The target is an HTH araC/xylS-type domain-containing protein from Eubacteriales.

Target sequence: MEWLDKMNDAIRYIENHIEEKIDFTTVAHIACCSLSRFQRMFTFVTDITIAEYVRCRRMSLSACELLNSDIKIIELAIKYGYESPEAFTREFQAFHGVSPTSVRKLGIHNNFPPISFEITINGGNFNM

Starting minibinder: RTGVYEAAIKIRPGIVKYFRVYADDNGDITRVILDDTKFDGDDEDREFVLLIAEAILRAIRRRR

A model of the two together, with the target as the first chain:
């Protein structure tokens, strides 16, 4: 389980720093990997890049922030490091299928929960 | 020891990777199949597949 624990620790670090600039070298170090090896391993296991994971998580969290506060689009863009409210809105629409304003009005949005790595043993013939 | 073991790694709701792990009498991994794809010694992802397979075997042994 040491490998799974290290991968889950890396995810936990990402989630705890999701509103900040994330140093992916630090993430890889937590997983006891070089950055290159960690990125390949993450993509192999999850079928998405670590950068895409972070982007999807931020978009999901942004929808919740829109529903639960009066945060402005420009504030979300700044918080998550987008170059402009326009860039944020394009990414938001690509992810959610609706604009940030529509989420606030209608409550309709996609969700992308945090990844966790769990092994479930489904069965097997165990020869004594 | 010797046997075929099936396990799943849950990544997120609705996304699961299935492993079938073959082990010999020494408990050494002889074959791994991920989602019906066989991995061999020349695959660039082989080290990741083996790391996961060892975690699966370790989890199975812990249950006993």
């Amino acid at each position: 389980m040491e490998w799974l624990d290290k991968m889950n620790d890396a995810i936990r670090y990402i989630e705890n720093h999701i509103e900040e600039k994330i140093d992916f070298t630090t993430v890889a170090h937590i997983a006891c990997c070089s950055l290159s090896r960690f990125q390949r391993m993450f993509t192999f296991v999850t079928d998405i890049t670590i950068a895409e994971y972070v982007r999807c998580r931020r978009m999901s969290l942004s929808a919740c922030e829109l529903l639960n506060s009066d945060i402005k689009i420009i504030e979300l863009a700044i918080k998550y490091g987008y170059e402009s409210p326009e860039a944020f809105t394009r990414e938001f629409q690509a992810f959610h299928g609706v604009s940030p304003t529509s989420v606030r009005k209608l409550g309709i949005h996609n969700n992308f929960p945090p990844i966790s790595f769990e092994i479930t043993i489904n069965g097997g013939n165990f020869n004594m | 020891r010797t046997g075929v073991y099936e396990a799943a790694i849950k990544i997120r709701p609705g996304i699961v990777k299935y492993f079938r792990v073959y082990a010999d009498d020494n408990g050494d991994i002889t074959r791994v199949i991920l989602d019906d794809t066989k991995f061999d010694g020349d695959d660039e992802d082989r080290e990741f597949v083996l790391l996961i397979a060892e975690a699966i075997l370790r989890a199975i042994r812990r249950r006993r």

All structures and binding effects described here are predicted by computation, and none has been measured in a laboratory.

## Variant 1

Problem: Binder Gly3 grazes target Asn125, while Phe48, in the binder's helix, rests against target Arg37, Arg40, Met41 and Phe44. Which way do p.Gly3His and p.Phe48Met shift affinity?

Solution: Neither way; predicted affinity is about unchanged, and the starting design remains the baseline. The variant cannot be placed reliably on the target, so whether methionine replaces the ring's contacts is unknown.

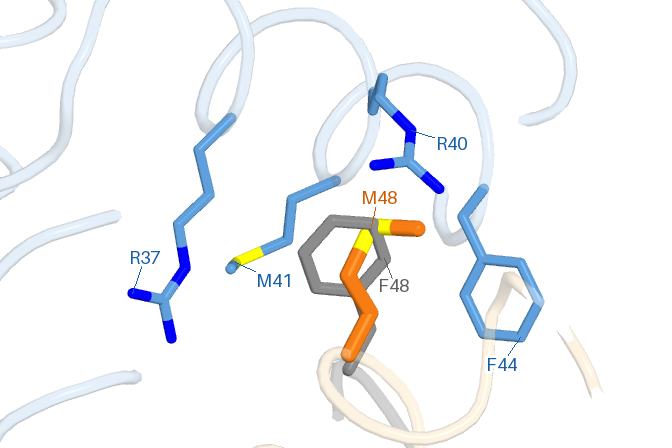
The p.Phe48Met swap, old side chain gray and new orange, with target Arg37, Arg40, Met41 and Phe44 in blue. Dashes in these pictures mark polar contacts in a single prediction; the text goes by what most predictions agree on, which may be fewer bonds.

## Variant 2

Problem: Binder Ala8 pairs backbones with target Thr120, Arg12 touches target Phe112, and Arg63 touches target Ile121. You need a binder at least as good as the baseline. Does a variant with p.Ala8Ile, p.Arg12His and p.Arg63Gln clear that bar?

Solution: Yes, it is predicted to roughly match the baseline, which stays. Its position is too uncertain to reveal new contacts.

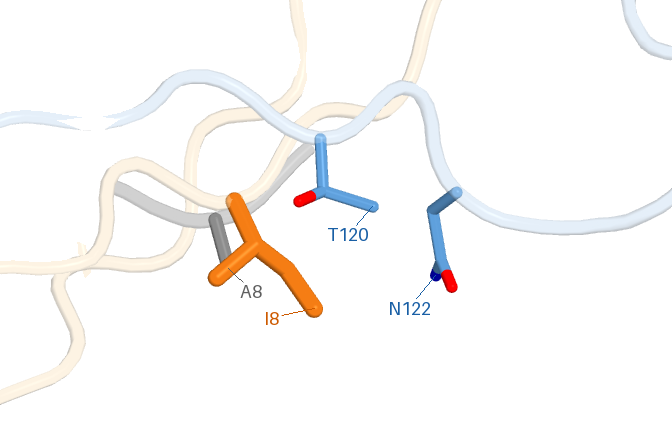
The p.Ala8Ile swap beside target Thr120 and Asn122.

## Variant 3

Problem: Binder Arg1 has no stable contact, and Phe48 covers target Arg37, Arg40, Met41 and Phe44. Do p.Arg1Lys and p.Phe48Glu improve binding?

Solution: No, predicted binding worsens, and both swaps are dropped. No dependable structure emerges. Despite the nearby arginines, burying a charge against target Met41 and Phe44 may be costly.

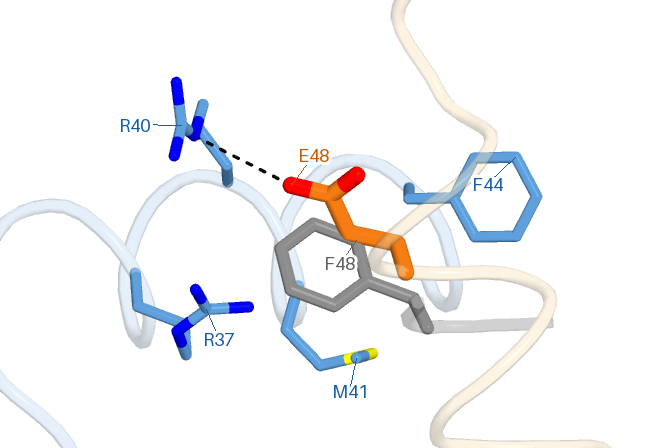
The p.Phe48Glu swap with target Arg37, Arg40, Met41 and Phe44.

## Variant 4

Problem: Binder Arg1 lacks a steady partner, Glu6 pairs backbones with target Asn122, and Lys17 touches target Val45 and forms a salt bridge with target Asp47. Would p.Arg1His, p.Glu6Leu and p.Lys17Arg hurt how the binder sticks?

Solution: Yes, they are predicted to hurt, so the baseline holds. Without a trustworthy model of the complex, the loss cannot be traced to one swap.

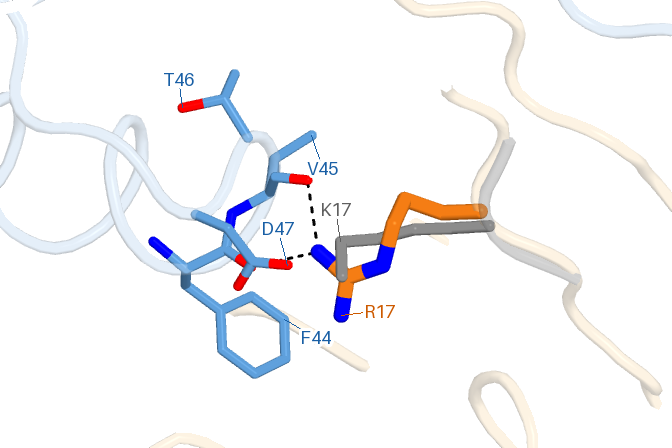
The p.Lys17Arg swap near target Phe44, Val45, Thr46 and Asp47.

## Variant 5

Problem: Val4, on the binder's first strand, brushes target Gly124 and Asn125, while binder loop residue Phe39 leans on target Phe44. Should you expect p.Val4Arg and p.Phe39Tyr to boost binding?

Solution: Yes, a boost is predicted, and this becomes the baseline. Binder Arg4 lightly contacts target residues Gly124 through Asn127, and Tyr39 keeps the aromatic contact. Binder Ile11 gains target Phe117, and Arg12 gains target Ile115. The strand may be better seated, though neither swap is tested alone.

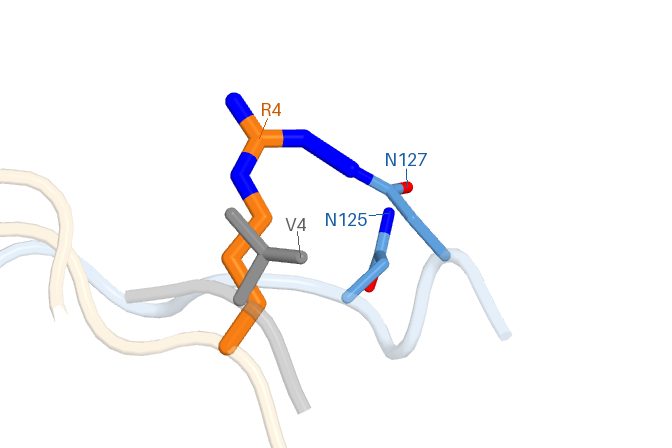
The p.Val4Arg swap alongside target Asn125 and Asn127.

## Variant 6

Problem: Binder Tyr39 meets target Phe44, and Ile52 in the binder's helix meets target Trp3. In which direction do p.Tyr39Trp and p.Ile52Thr move affinity?

Solution: Downward; affinity is expected to drop, and the baseline stands. The binding arrangement is unresolved, but tryptophan may crowd its site, or polar threonine may cover target Trp3 poorly.

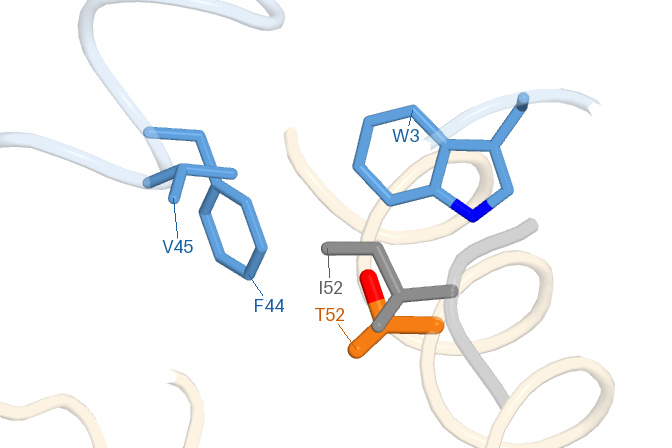
The p.Ile52Thr swap with target Trp3, Phe44 and Val45.

## Variant 7

Problem: Binder Ala8 pairs backbones with target Thr120, Ile9 contacts target Ile119, and Leu51 contacts target Trp3. Is a variant with p.Ala8Thr, p.Ile9Leu and p.Leu51Ala at least as good as the baseline?

Solution: Yes, it is predicted to surpass the baseline and replaces it. Binder Thr8 keeps the pairing and adds a hydrogen bond to target Asn122. Leu9 settles against target Trp3 and Phe117, while Ala51 only skims that tryptophan. The gains plausibly outweigh losing binder Lys17's contact with target Val45 and binder Glu44's salt bridge to target Arg40.

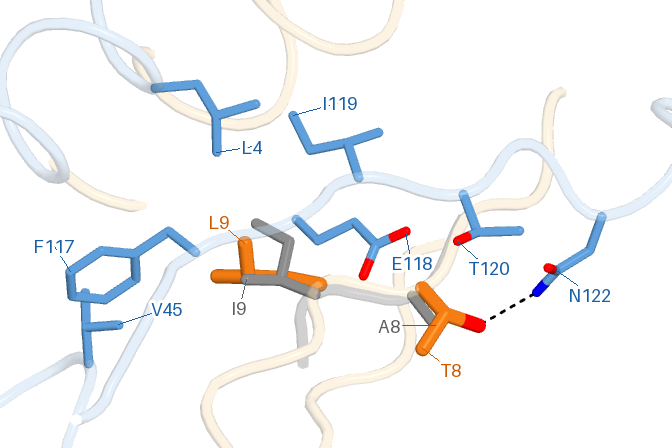
The p.Ile9Leu and p.Ala8Thr swaps among target Leu4, Val45, Phe117, Glu118, Ile119, Thr120 and Asn122.

## Variant 8

Problem: Binder Arg12 lies against target Phe112 and Ile115, and Ala51 scarcely reaches target Trp3. Do p.Arg12Lys and p.Ala51Leu improve binding?

Solution: No, the prediction is roughly neutral, and neither is kept. Binder Lys12 pairs backbones with target Ser116 and forms a salt bridge with target Glu118, while Leu51 regains target Trp3. Other packing grows, but binder Ile11 loses its backbone bond to target Ser116. Extra contacts need not mean a better design.

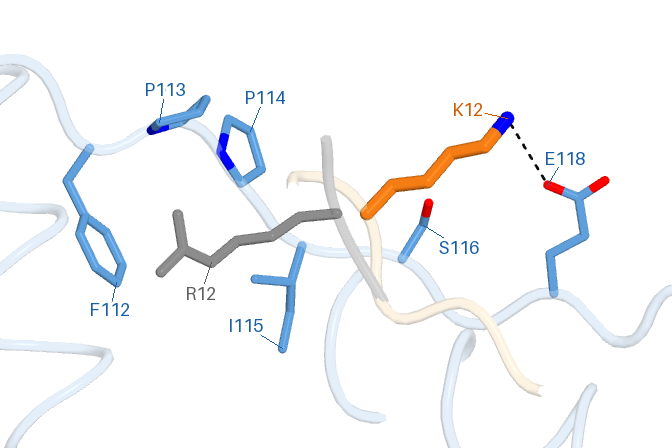
The p.Arg12Lys swap with target Phe112, Pro113, Pro114, Ile115, Ser116 and Glu118.

## Variant 9

Problem: Binder Lys10 pairs backbones with target Glu118, Lys17 bridges to target Asp47, and Ala59 just reaches target Ile121. Would p.Lys10Ser, p.Lys17His and p.Ala59Val hurt binding?

Solution: No, they are predicted to help, and all three carry forward. Binder Ser10 keeps the pairing, His17 trades the salt bridge for a hydrogen bond to target Val45's backbone, and Val59 nestles against target Ile119 and Ile121. Binder Arg12 gains bonds to target Ser116 and Glu118, although Leu9 loses target Phe117 and Ile11 loses its bond to target Ser116. Fuller hydrophobic packing may contribute, but the swaps' effects cannot be separated.

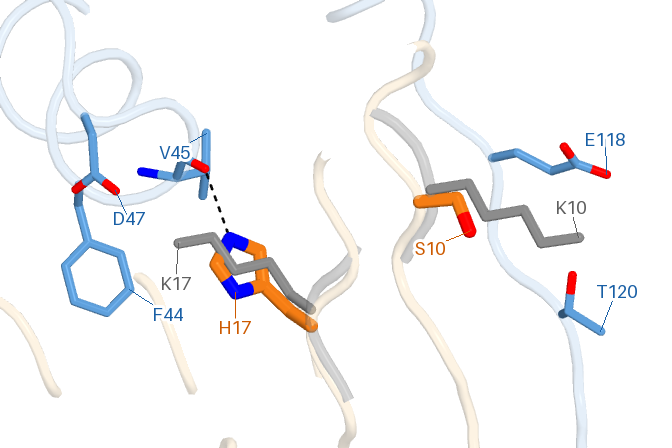
The p.Lys10Ser and p.Lys17His swaps with target Phe44, Val45, Asp47, Glu118 and Thr120.

## Variant 10

Problem: Binder Arg4 now pairs backbones with target Asn125, Glu44 forms a salt bridge with target Arg40, and Phe48 covers target Arg37, Arg40, Met41 and Phe44. Should you expect a boost from p.Arg4Met, p.Glu44Ala and p.Phe48Pro?

Solution: No, expect a decline; the baseline stays. Binder Met4 preserves the pairing, but Ala44 loses the bridge and Pro48 reaches only target Met41 and Phe44. Losing the arginine contacts may matter, and proline may also distort the binder's helix.

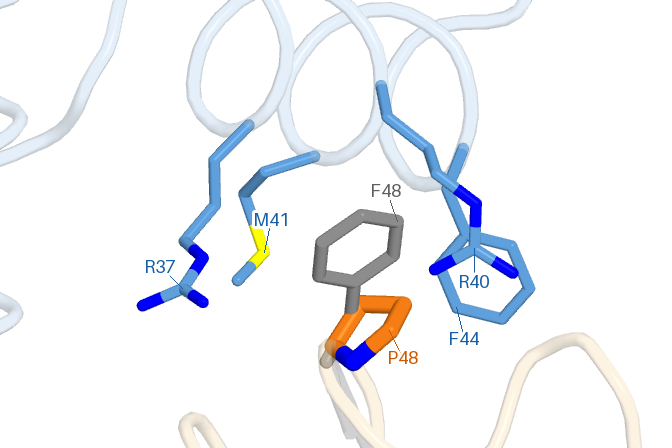
The p.Phe48Pro swap facing target Arg37, Arg40, Met41 and Phe44.

## Variant 11

Problem: Binder Thr8 hydrogen-bonds to target Thr120 and Asn122. In the binder's helix, Val49 touches target Phe44 and Arg58 touches target Glu2. Which way do p.Thr8Lys, p.Val49Ala and p.Arg58Phe shift affinity?

Solution: Downward; predicted affinity falls, and the swaps are discarded. Binder Lys8 retains the backbone pairing and lies against both partners, but loses the bond to target Asn122. Ala49 hardly reaches target Phe44, and Phe58 has no lasting contact. Any of these losses could contribute.

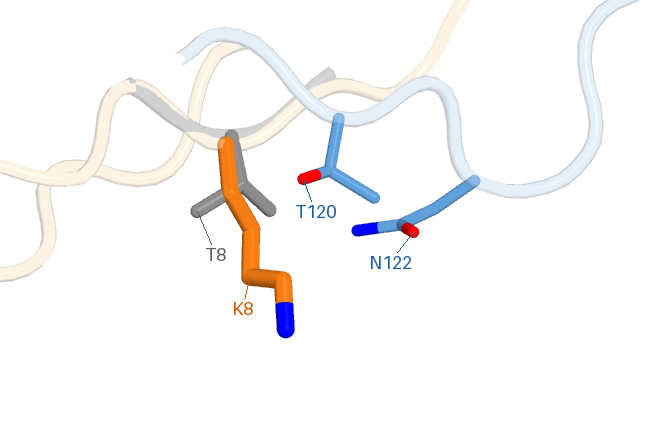
The p.Thr8Lys swap next to target Thr120 and Asn122.

## Variant 12

Problem: At the binder's tip, Arg1 has no steady partner and Thr2 grazes target Asn125. Does a variant with p.Arg1His and p.Thr2Ile at least equal the baseline?

Solution: Yes, it about matches it in prediction, without replacing it. Binder His1 and Ile2 only brush target Asn127 and Asn125, respectively, suggesting that this tip contributes little.

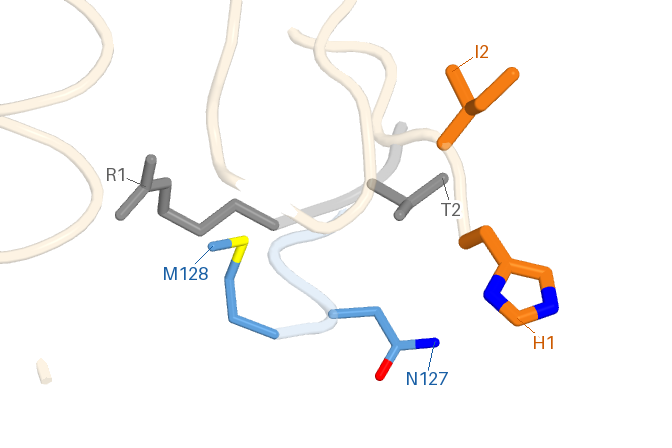
The p.Thr2Ile and p.Arg1His swaps near target Asn127 and Met128.

## Variant 13

Problem: Leu34, on the binder's third strand, contacts target Phe44, and binder Arg58 contacts target Glu2. Do p.Leu34Met and p.Arg58Glu improve binding?

Solution: Yes, computed binding improves, and both enter the baseline. Binder Met34 stays on target Phe44, Thr8 adds a backbone hydrogen bond to target Asn122, and Ile60 loses target Phe126. Binder Glu58 sits near the like charge of target Glu2, which is normally unfavorable. Flexible methionine may fit better, but the contacts do not clearly explain the gain.

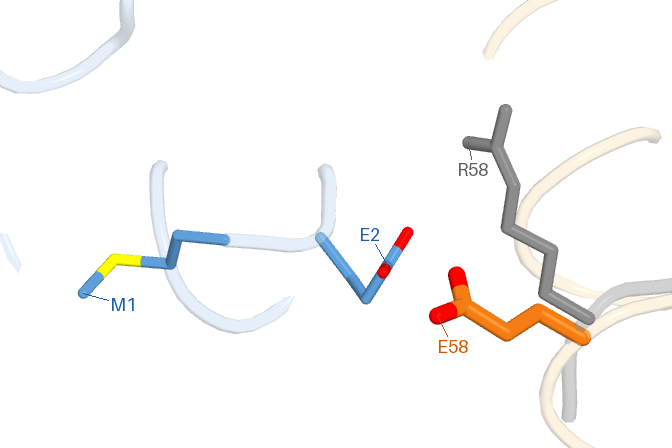
The p.Arg58Glu swap beside target Met1 and Glu2.

## Variant 14

Problem: Binder Ala7 rests on target Ile121, Leu9 rests on target Trp3, and Glu58 is near target Glu2. Would p.Ala7Met, p.Leu9Lys and p.Glu58Phe hurt how the binder sticks?

Solution: Yes, they are predicted to hurt severely, and none is kept. No reliable placement is found. Lysine may bring charge into a hydrophobic site, and methionine may overfill alanine's space.

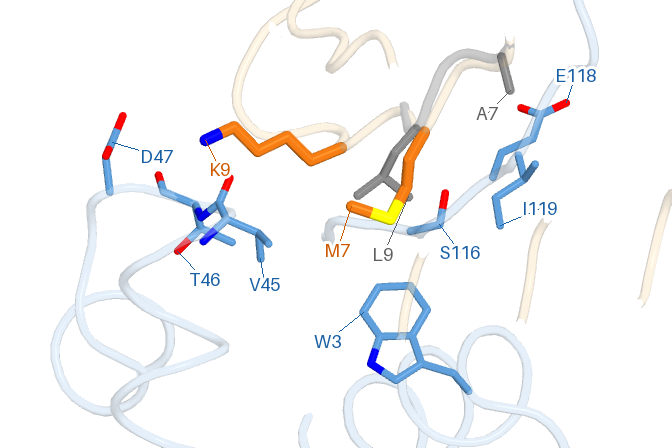
The p.Leu9Lys and p.Ala7Met swaps, laid onto the earlier design's pose, with target Trp3, Val45, Thr46, Asp47, Ser116, Glu118 and Ile119.

## Variant 15

Problem: Binder Gly3 skims target Asn125, and Ile15, on the binder's second strand, touches target Thr46. Should you expect p.Gly3Arg and p.Ile15Leu to boost binding?

Solution: No, expect essentially no change; the baseline remains. Binder Arg3 only grazes target Phe126 and Asn127, while Leu15 holds onto target Thr46, apparently doing the same job as isoleucine.

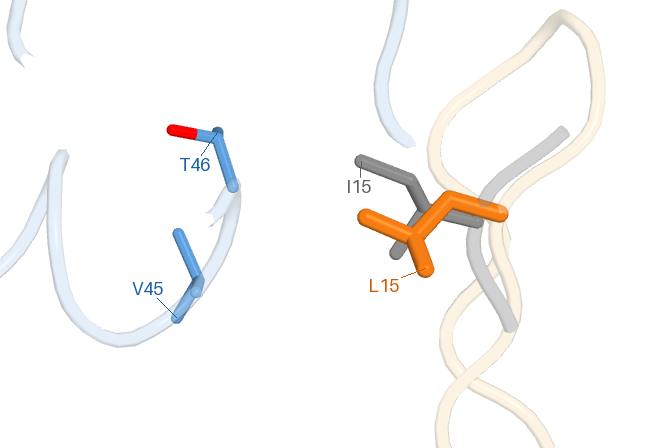
The p.Ile15Leu swap with target Val45 and Thr46.

## Variant 16

Problem: Binder Arg1 brushes target Asn127, Glu6 pairs backbones with target Asn122 and Gly123, and Phe48 covers target Arg37, Arg40, Met41 and Phe44. In which direction do p.Arg1Gln, p.Glu6Thr and p.Phe48Gln move affinity?

Solution: In neither; modelled affinity is about the same, so the baseline holds. Binder Gln1 has no steady contact, Thr6 adds a hydrogen bond to target Gly123, and Gln48 keeps the ring's partners except target Arg37. Binder Ile52 gains target Met41. The ring seems replaceable, though the gains could mask a cost.

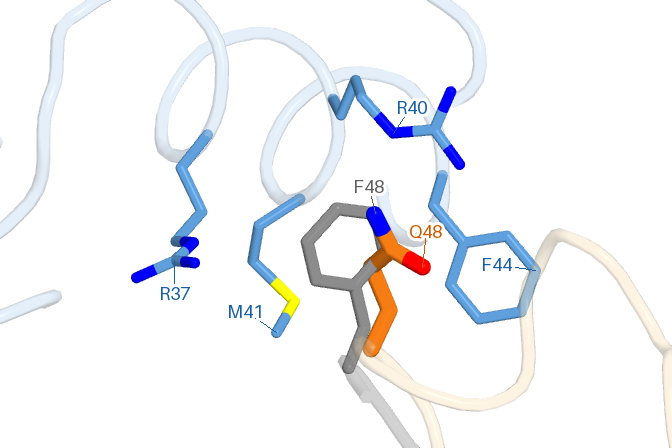
The p.Phe48Gln swap with target Arg37, Arg40, Met41 and Phe44.

## Variant 17

Problem: Binder Glu6 pairs backbones with target Asn122 and Gly123, His17 bonds to target Val45's backbone, and Asp45 touches target Phe44. Does a variant with p.Glu6Leu, p.His17Arg and p.Asp45Tyr clear the bar set by the baseline?

Solution: No, it is predicted to fall short and is dropped. Those contacts all persist, binder Leu6 adds packing, and Arg17 forms a salt bridge with target Asp47. Binder Ile11 loses target Thr46, but otherwise the contacts leave the decline unexplained.

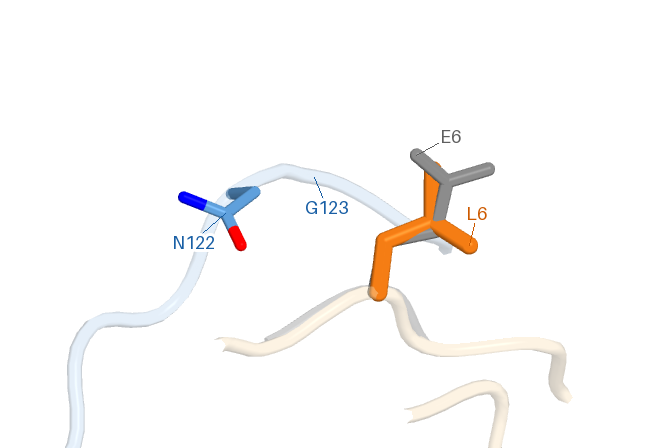
The p.Glu6Leu swap beside target Asn122 and Gly123.

## What the target wants

The best design is variant 13, which also carries the swaps of variants 5, 7 and 9. It is predicted to be far better than the start, with a confidently modelled interface.

Final sequence: RTGRYEATLSIRPGIVHYFRVYADDNGDITRVIMDDTKYDGDDEDREFVLAIAEAILEVIRRRR

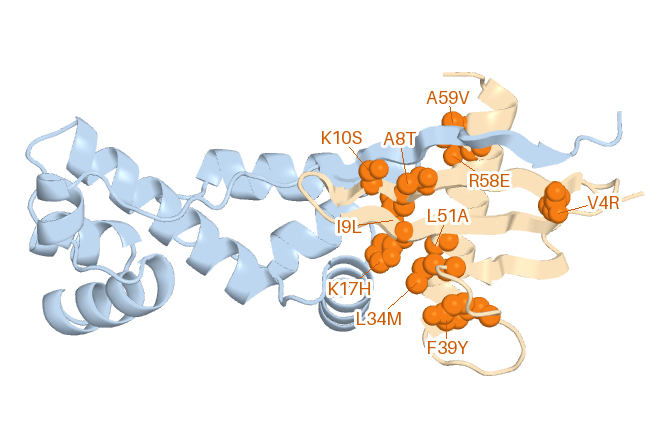
The final complex, target pale blue and binder pale orange, with side chains that differ from the start as orange spheres.

The predictions favor a binder strand that pairs with target Ser116 through Asn125, using the backbones of binder positions 4, 6, 8, 10 and 12. Among their side chains, Thr8 adds a hydrogen bond and Arg12 a salt bridge. Between them, small Ala7 and hydrophobic Leu9 and Ile11 fit against target Ile121, Trp3 and the patch around Val45 and Phe117, respectively.

They also favor surrounding target Phe44 with largely nonpolar side chains, here binder Met34, Tyr39, Phe48 and Val49. Hydrophobic binder Ile52 covers target Trp3, while Ile56, Val59 and Ile60 cover target Ile119 and Ile121. Polar support comes from binder His17 bonding to target Val45, Glu47 pairing with target Arg37 and Arg40, and Arg62 pairing with target Glu2.

The cautions all come from combined swaps, so they are tentative. In the binder, the predictions disfavor lysine at 9 together with bulk at 7, smaller side chains at 49 or 52, and leucine at 6 together with arginine at 17. Glutamate and proline also fare poorly at 48, where methionine and glutamine appear tolerated.